The target was the regulatory protein GntR HTH from Sulfobacillus, possibly a single domain of it.

Target sequence: MDSPMATRIDLMVQRYREAIVTKRLKPGDTLDVAEEARRLNAPIARVRQAFRILANLGLVSLEPGGQVVVQPNTLQSLQSLEFDLTRRRA

Starting nanobody, numbered sequentially along the chain: QVQLVESGGSLVQPGGSLRLSCAASGRTSSTYAVGWFRQAPGKEREFVAAIRLSSGSTNYADSAKGRFTLSRDNTKNTVYLQMNSLKPDDTAVYYCAAAFQGVVSSSEEFYGYWGQGTQVTVSS

A model of the two together, with the target as the first chain:
């Protein structure tokens, strides 16, 4: 484990990613960064960064004011994520 | 410990309108969102619409878009579903549900408390 903050961001990203990939979180579902920070008892900056990572992966959009919208899990979305992970190993 | 009571369900003609109410009591301060679901006879319960109580932002199923409008009155702990241009396919028992997680979702799993339901019948 590197640091508590880095570990917590990675865990958050993993949990949301799993929920999106398994369709527990569906396209059009929304979250709010400030509400998630309160619910998780976590710094808002940490939660915001987790959602930025998910947005970079194409899994959510992060909107002005802190609303997060789950994006469609298209074959292209999933293939882009798989390609990105493979490239990082290279 | 949130109790939800739906009201306003009725028999209406096609093209008609109804307003449903969802009144919340108990520990309402921990509720993030209210969702409306409906279940027609012989079908699975399906999402209709949800509203985030902090912001008033709404999410509608495709079948509801343009015809249904959610609103809230936080001072009365009540959410309203205005249903216009009703069709026979809208016939169902309508349930409101309270979400305690920070997800406003079409999935029932994010809603922890459910009302008893109110019948809406759209028929000539």
């Amino acid at each position: 484990m590197d640091s508590p903050m880095a570990t917590r961001i990675d865990l958050m990203v993993q949990r949301y990613r799993e929920a999106i990939v398994t369709k527990r979180l569906k396209p059009g579902d929304t979250l709010d960064v400030a509400e998630e920070a309160r619910r998780l008892n976590a710094p808002i900056a940490r939660v915001r960064q987790a959602f930025r990572i998910l947005a970079n992966l194409g899994l959510v959009s992060l909107e002005p004011g802190g609303q997060v919208v789950v994006q469609p899990n298209t074959l292209q979305s999933l293939q882009s994520l798989e390609f990105d992970l493979t490239r990082r190993r290279a | 410990q949130v109790q939800l009571v739906e009201s306003g369900g009725s028999l209406v003609q096609p093209g008609g309108s109804l307003r449903l109410s969802c009144a919340a009591s108990g520990r309402t301060s921990s509720t993030y969102a209210v969702g409306w679901f409906r279940q027609a006879p012989g079908k699975e319960r399906e999402f209709v619409a949800a509203i985030r109580l902090s912001s008033g932002s709404t999410n509608y199923a495709d079948s509801a878009k343009g015809r249904f409008t959610l609103s809230r009155d936080n001072t009365k702990n009540t959410v309203y579903l205005q249903m216009n241009s009703l069709k026979p396919d809208d016939t169902a028992v309508y349930y409101c549900a309270a979400a305690f997680q920070g997800v406003v979702s079409s999935s029932e799993e994010f809603y922890g408390y459910w009302g008893q339901g109110t019948q809406v019948t759209v028929s000539s």

All structures and binding effects here were model predictions, and experiments might show something different.

The first mutant was R52→F + F100→R, in the binder's CDR2 and CDR3. The starting design could not be placed reliably on the target, so neither old residue had known contacts. With these mutations, predicted binding went up sharply, and the mutant became the incumbent. Binder F52 lay against target T30, L31, D32 and E35, while binder R100 only grazed target R39. An aromatic ring plausibly suited this patch of strand and adjoining helix, although the pair did not separate the two contributions.

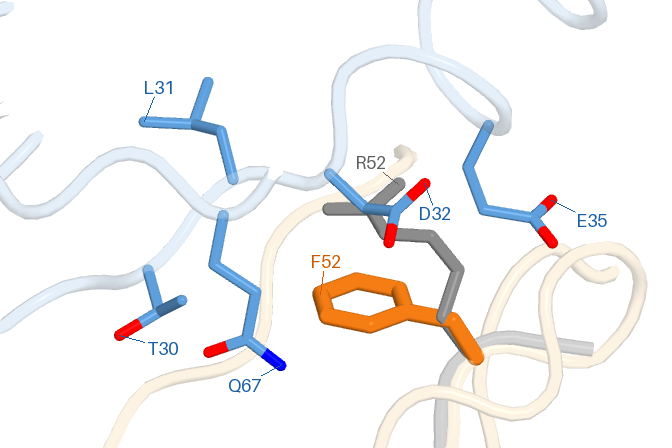
R52→F near target T30, L31, D32, E35 and Q67, with the old binder laid onto the new pose, the old side chain gray, the new one orange and target residues blue. These views use one predicted model apiece and draw its polar contacts as dashes; a bond that most other predictions lack is treated as absent in the text.

Q101→F replaced a CDR3 glutamine that rested against target R39. Predicted affinity after this mutation improved, and it was carried forward. The phenylalanine kept the same partner, perhaps offering the arginine a broader surface and a cation–π interaction. Elsewhere, binder E109 gained a salt bridge with target R24, and binder S54 lost its hydrogen bond to target R38.

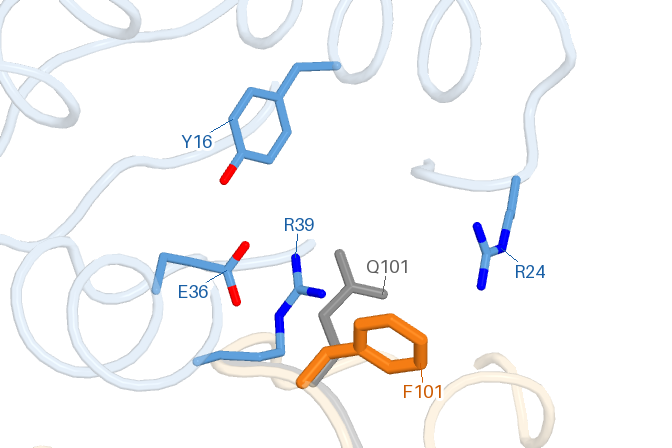
Q101→F with target Y16, R24, E36 and R39.

Y32→P changed a CDR1 tyrosine that packed against the target helix at E35, R38 and R39. Against the incumbent, the mutant lost heavily on predicted affinity and was discarded. No dependable binding geometry remained. Proline has neither the reach of tyrosine nor a backbone NH, so in this background it may have left CDR1 with too little hold on the helix.

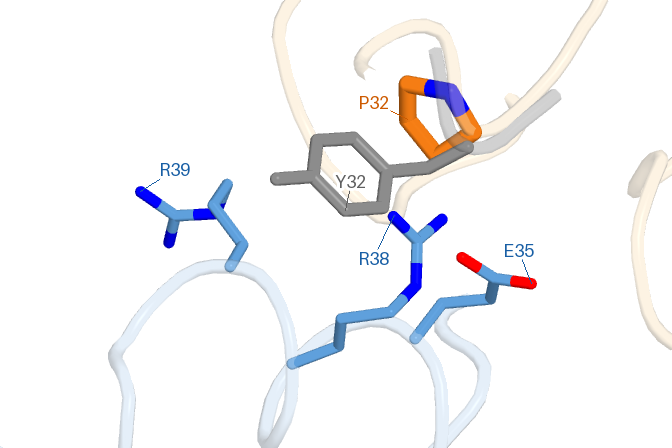
Y32→P with target E35, R38 and R39.

Y32→P + V34→M paired the same replacement of the helix-contacting tyrosine with a CDR1 mutation at a residue that had no consistent target contact. The mutant was predicted to bind far more weakly than the incumbent and was dropped. Its placement was again uncertain. The proline alone had behaved similarly, so the comparison showed only that methionine did not compensate for it.

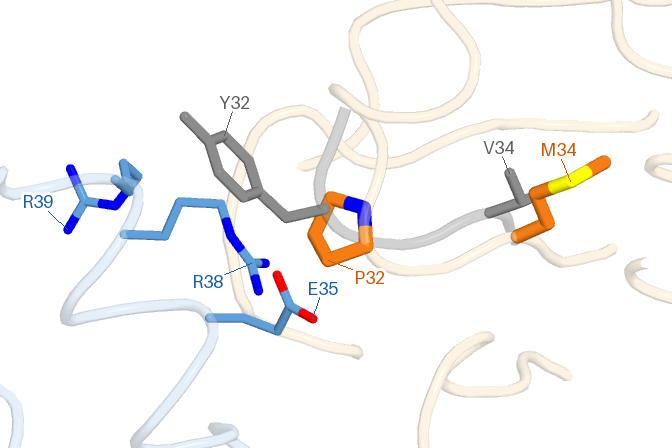
Y32→P + V34→M with target E35, R38 and R39.

S57→K lengthened a CDR2 residue that touched target Q67. For this mutant, predicted affinity stayed roughly level, and the incumbent was retained. The lysine kept the Q67 contact and also reached target G65, but formed no salt bridge. A flexible side chain brushing the surface probably added little.

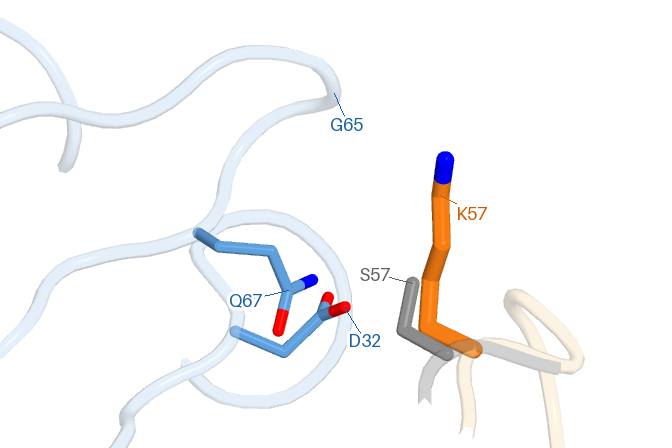
S57→K with target D32, G65 and Q67.

S29→E + T31→Q + Y32→K + N59→Q altered CDR1 and CDR2 together. Binder S29 and T31 had made backbone hydrogen bonds to target R38, Y32 had covered the helix, and N59 had lightly touched target G28 and T30. The mutant's predicted grip was much looser than before, and it was set aside. It could not be positioned with confidence. A lysine at binder position 32 may have been repelled by target R38 and R39, but no individual mutation could be blamed.

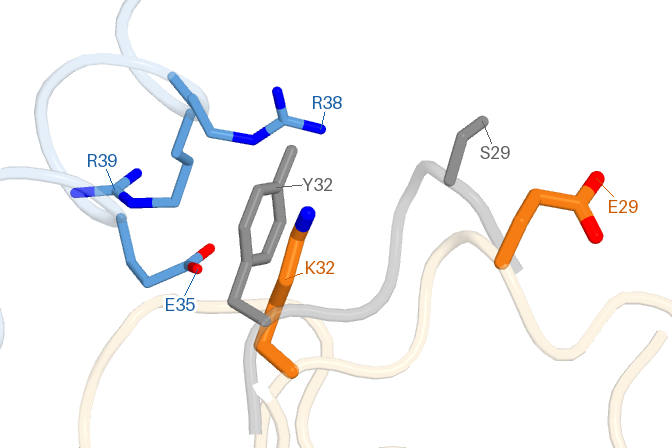
The Y32→K and S29→E mutations with target E35, R38 and R39.

F110→L removed a CDR3 ring that packed on the target loop at R24 and L25. With this mutation, predicted binding stayed about where it was, and the incumbent stood. Leucine made only glancing contact with target R24, L25 and D29. The salt bridge between binder E109 and target R24 disappeared, while binder S54 regained its hydrogen bond to target R38, so losses and gains may have offset each other.

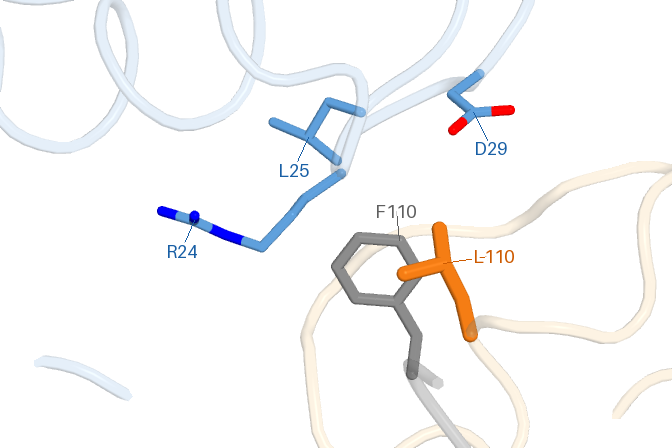
F110→L with target R24, L25 and D29.

Y32→D + N59→H replaced the tyrosine on the target helix and the asparagine that skimmed target G28 and T30. Predicted affinity after these mutations was greatly reduced, and neither was kept. The model found no reliable arrangement. Aspartate might have complemented target R38 and R39, but it was short and would also have faced target E35. Lost packing and repulsion were both plausible, and the histidine's role was unresolved.

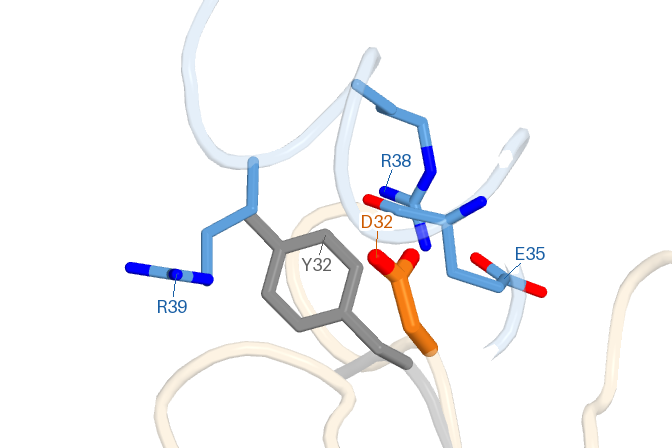
Y32→D with target E35, R38 and R39, the mutant laid onto the earlier design's pose.

F52→M exchanged the CDR2 ring lying on target T30, L31 and D32 for a flexible hydrophobic chain. Against the incumbent, this mutant lost by a wide margin on predicted affinity and was rejected. Methionine only brushed target T30, D32 and E35. Binder S57 gained a hydrogen bond to target Q67, but those from binder T31, S54 and S55 to target R38, E35 and D32, respectively, were lost. Hydrophobicity alone was apparently insufficient, and the flat ring may also have held neighbouring residues in position.

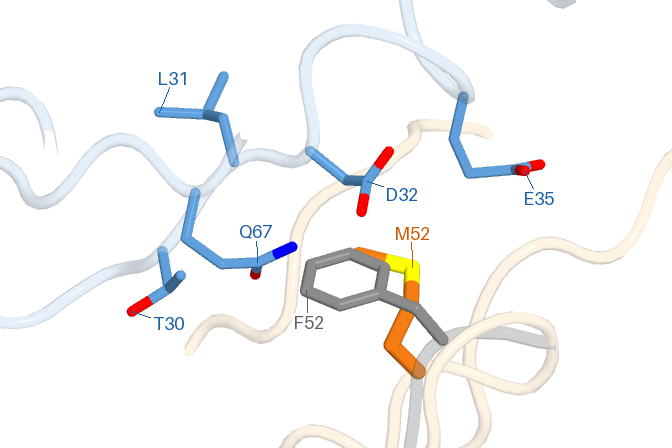
F52→M with target T30, L31, D32, E35 and Q67.

Y32→H + L53→Y + F101→D + V103→I spanned all three CDRs. Binder Y32 had packed on the helix, L53 had grazed target E35, F101 had rested on target R39, and V103 had contacted target L25 and L31. The mutant was predicted to bind far more weakly, leaving the incumbent in place. No contacts could be assigned reliably. Giving up the previously beneficial F101 ring may have contributed, but the effects could not be separated.

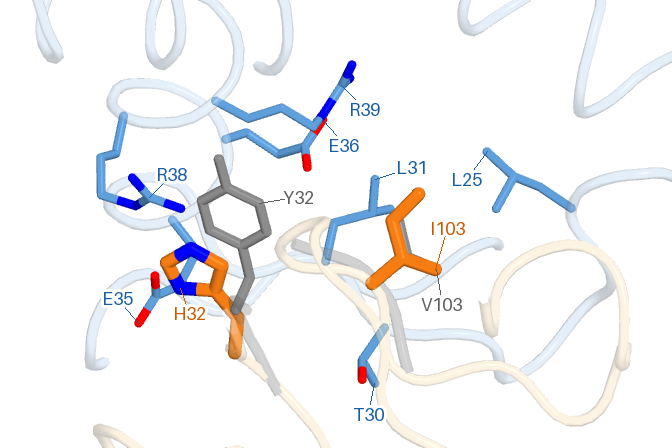
The Y32→H and V103→I mutations with target L25, T30, L31, E35, E36, R38 and R39.

G102→K + F110→W enlarged two CDR3 residues. The glycine backbone had hydrogen-bonded to the backbone of target D32 and to target E36, while the phenylalanine had lain on target R24 and L25. For this mutant, predicted affinity fell steeply, and it was not adopted. It had no well-defined binding mode. Despite the acidic neighbours, a lysine may not have fitted where the binder backbone approached so closely, although this pair alone could not establish that.

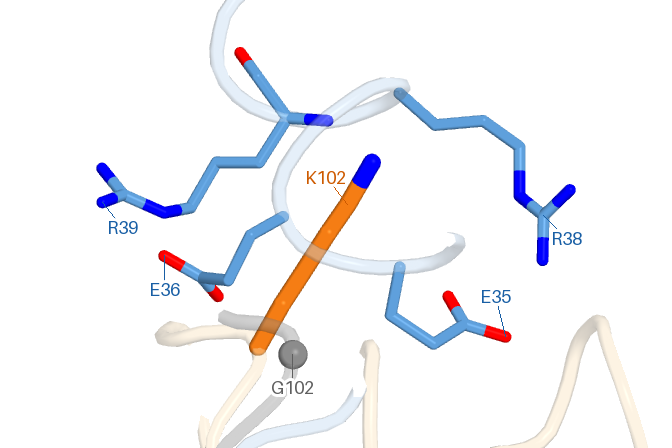
The G102→K mutation with target E35, E36, R38 and R39.

Y32→A + F110→T trimmed the rings contacting the target helix and the target loop at R24 and L25. The mutant's predicted grip was far looser than before, and the incumbent remained. The complex could no longer be modelled confidently. Both sites presumably lost packing surface. Since leucine had been tolerated at binder position 110, the tyrosine was the likelier cause, though threonine was never tested alone.

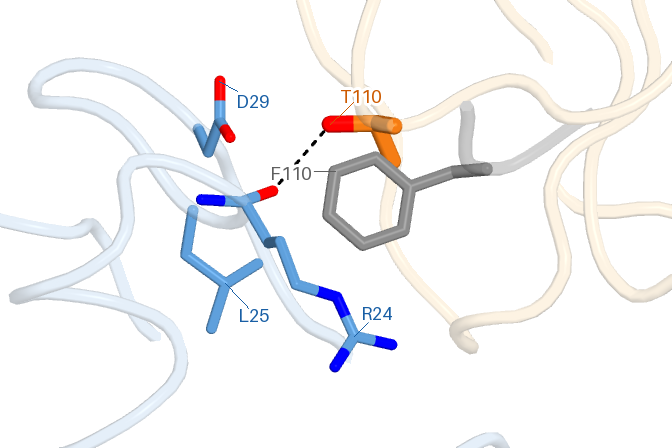
The F110→T mutation with target R24, L25 and D29.

Y32→F + E109→P removed the hydroxyl from the helix-contacting tyrosine and replaced the CDR3 glutamate that packed and formed a salt bridge with target R24. With these mutations, predicted binding went down sharply, and both were discarded. The binder had no trustworthy placement. Because the ring was preserved, distortion of CDR3 by proline was a reasonable explanation, but a role for the hydroxyl was not excluded.

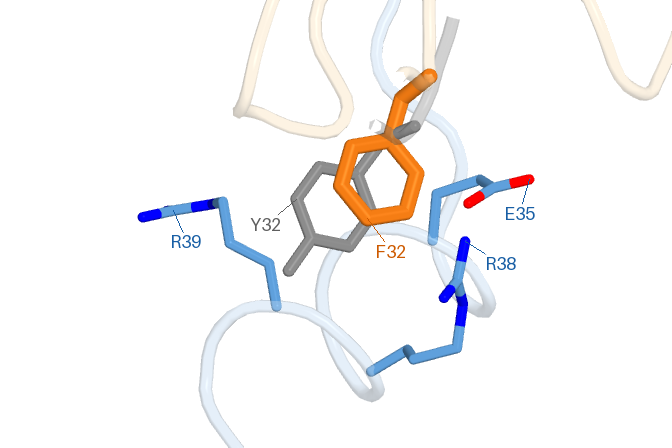
The Y32→F mutation with target E35, R38 and R39.

V34→M + S57→K + A99→S + F110→W combined mutations across the three CDRs. Binder V34 and A99 had no persistent target contacts, S57 touched target Q67, and F110 packed on target R24 and L25. Predicted affinity improved, and this mutant became the incumbent. Binder M34 and S99 still made no consistent contact, and K57 stayed on Q67. W110 retained the loop packing and added a hydrogen bond to the target R24 backbone, as its indole NH would allow. That was a plausible source of the gain, although it was not isolated. The result also pointed to G102→K as the likelier problem in the earlier tryptophan mutant.

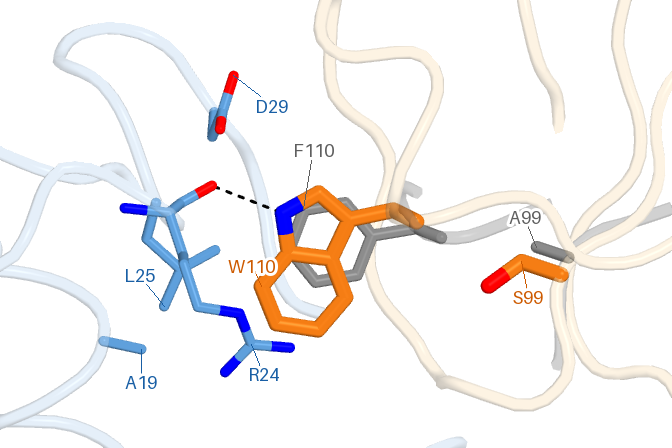
The F110→W and A99→S mutations with target A19, R24, L25 and D29.

Y32→P + S54→R changed the tyrosine on target E35, R38 and R39 together with a CDR2 serine that hydrogen-bonded to target E35 through both backbone and side chain. Against the incumbent, the mutant won on predicted affinity, and both mutations were carried forward. Binder P32 touched only E35. Binder R54 packed on target E35 and R38 and formed a salt bridge with E35, despite lying near the like charge of R38.

Binder N59 gained a hydrogen bond to the target G28 backbone, and the binder S106 backbone gained one to target D29. The backbone bonds from binder S29 to target R38 and from binder L53 to target E35 were lost, as was F52 packing on E35. Arginine may have taken over the tyrosine's hold on the helix, making proline acceptable, but the background had also changed since proline was last tried.

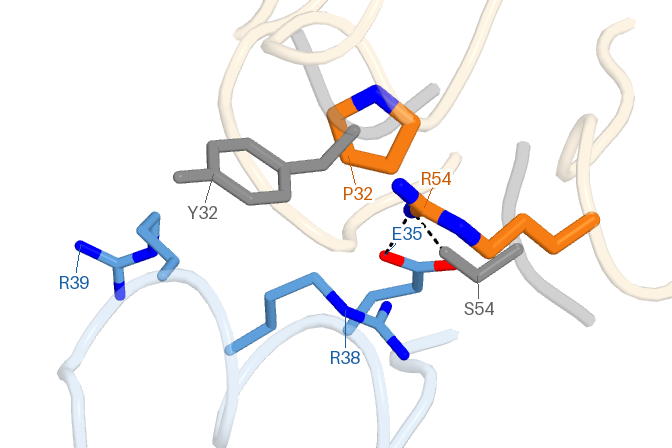
Y32→P + S54→R with target E35, R38 and R39.

F52→E + E109→M replaced the ring now packed on target T30, L31, D32 and Q67 and the glutamate resting on target R24. The mutant was predicted to bind far more weakly than the incumbent and was dropped. Its position on the target was uncertain. Glutamate at binder position 52 probably sacrificed packing while bringing negative charge near target D32 and E35. The methionine's effect was unknown.

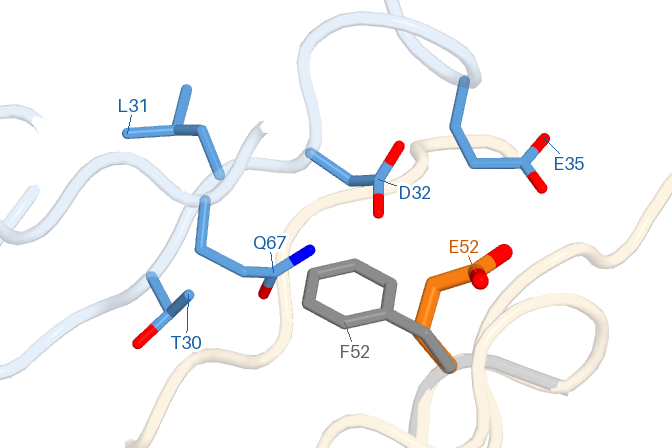
The F52→E mutation with target T30, L31, D32, E35 and Q67, the mutant laid onto the earlier design's pose.

F52→R restored the starting residue in place of the ring on target T30, L31, D32 and Q67. For this mutant, predicted affinity fell steeply, and the incumbent was kept. The arginine hydrogen-bonded to target T30 and its backbone, packed on L31, D32 and E35, and formed a salt bridge with E35. Binder V103 also reached target L25, but binder P32 and R54 lost their E35 contacts, including the R54 salt bridge. The new polar contacts thus seemed to displace existing ones without replacing the ring's fit, which supported a role for F52 in the first mutant's gain.

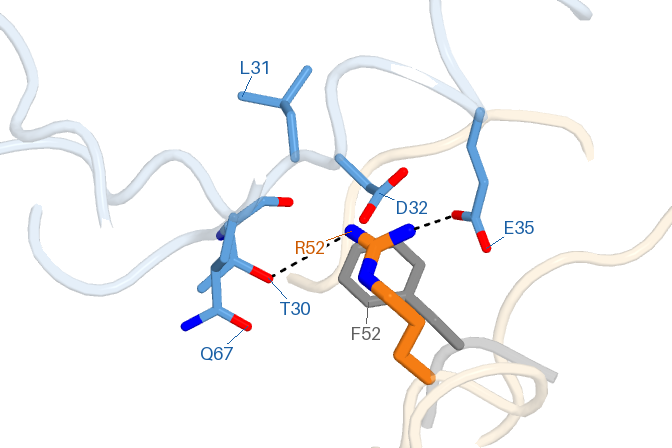
F52→R with target T30, L31, D32, E35 and Q67.

The best design overall carried Y32→P + V34→M + R52→F + S54→R + S57→K + A99→S + F100→R + Q101→F + F110→W. It had a confidently modelled interface and was predicted to bind far better than the starting nanobody.

Final sequence: QVQLVESGGSLVQPGGSLRLSCAASGRTSSTPAMGWFRQAPGKEREFVAAIFLRSGKTNYADSAKGRFTLSRDNTKNTVYLQMNSLKPDDTAVYYCAASRFGVVSSSEEWYGYWGQGTQVTVSS

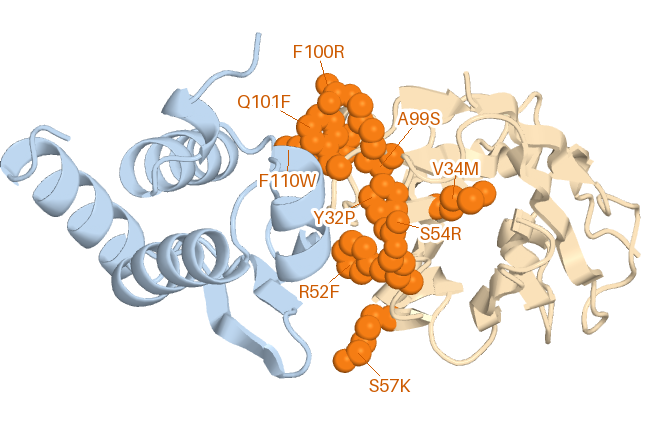
The final complex, with the target pale blue, the binder pale orange and side chains that differ from the start as orange spheres.

The predictions favored a binder that combined aromatic packing with close backbone pairing along the target strand. Phenylalanine at binder position 52, covering target T30 to D32, was the clearest preference, since methionine and arginine each cost heavily. In CDR3, the final model paired the backbones of binder G102 and V104 with target D32 and T30, with V103 on target L31 and S105 and S106 bonding to target D29. Phenylalanine was preferred to glutamine at binder position 101, against target R39. At the target's R24 and L25 loop, the best design used E109 and a tryptophan at binder position 110, where leucine had been tolerated.

The target helix appeared to need a long or bulky side chain near E35 and R38, supplied by binder Y32 or, alongside P32, by R54. Binder position 57 accepted serine or lysine. The predictions argued against flexible or charged residues at binder position 52 and against removing Y32 without another contact to the helix. On weaker evidence from combined mutations, they also disfavored a large side chain at binder position 102 and proline at 109.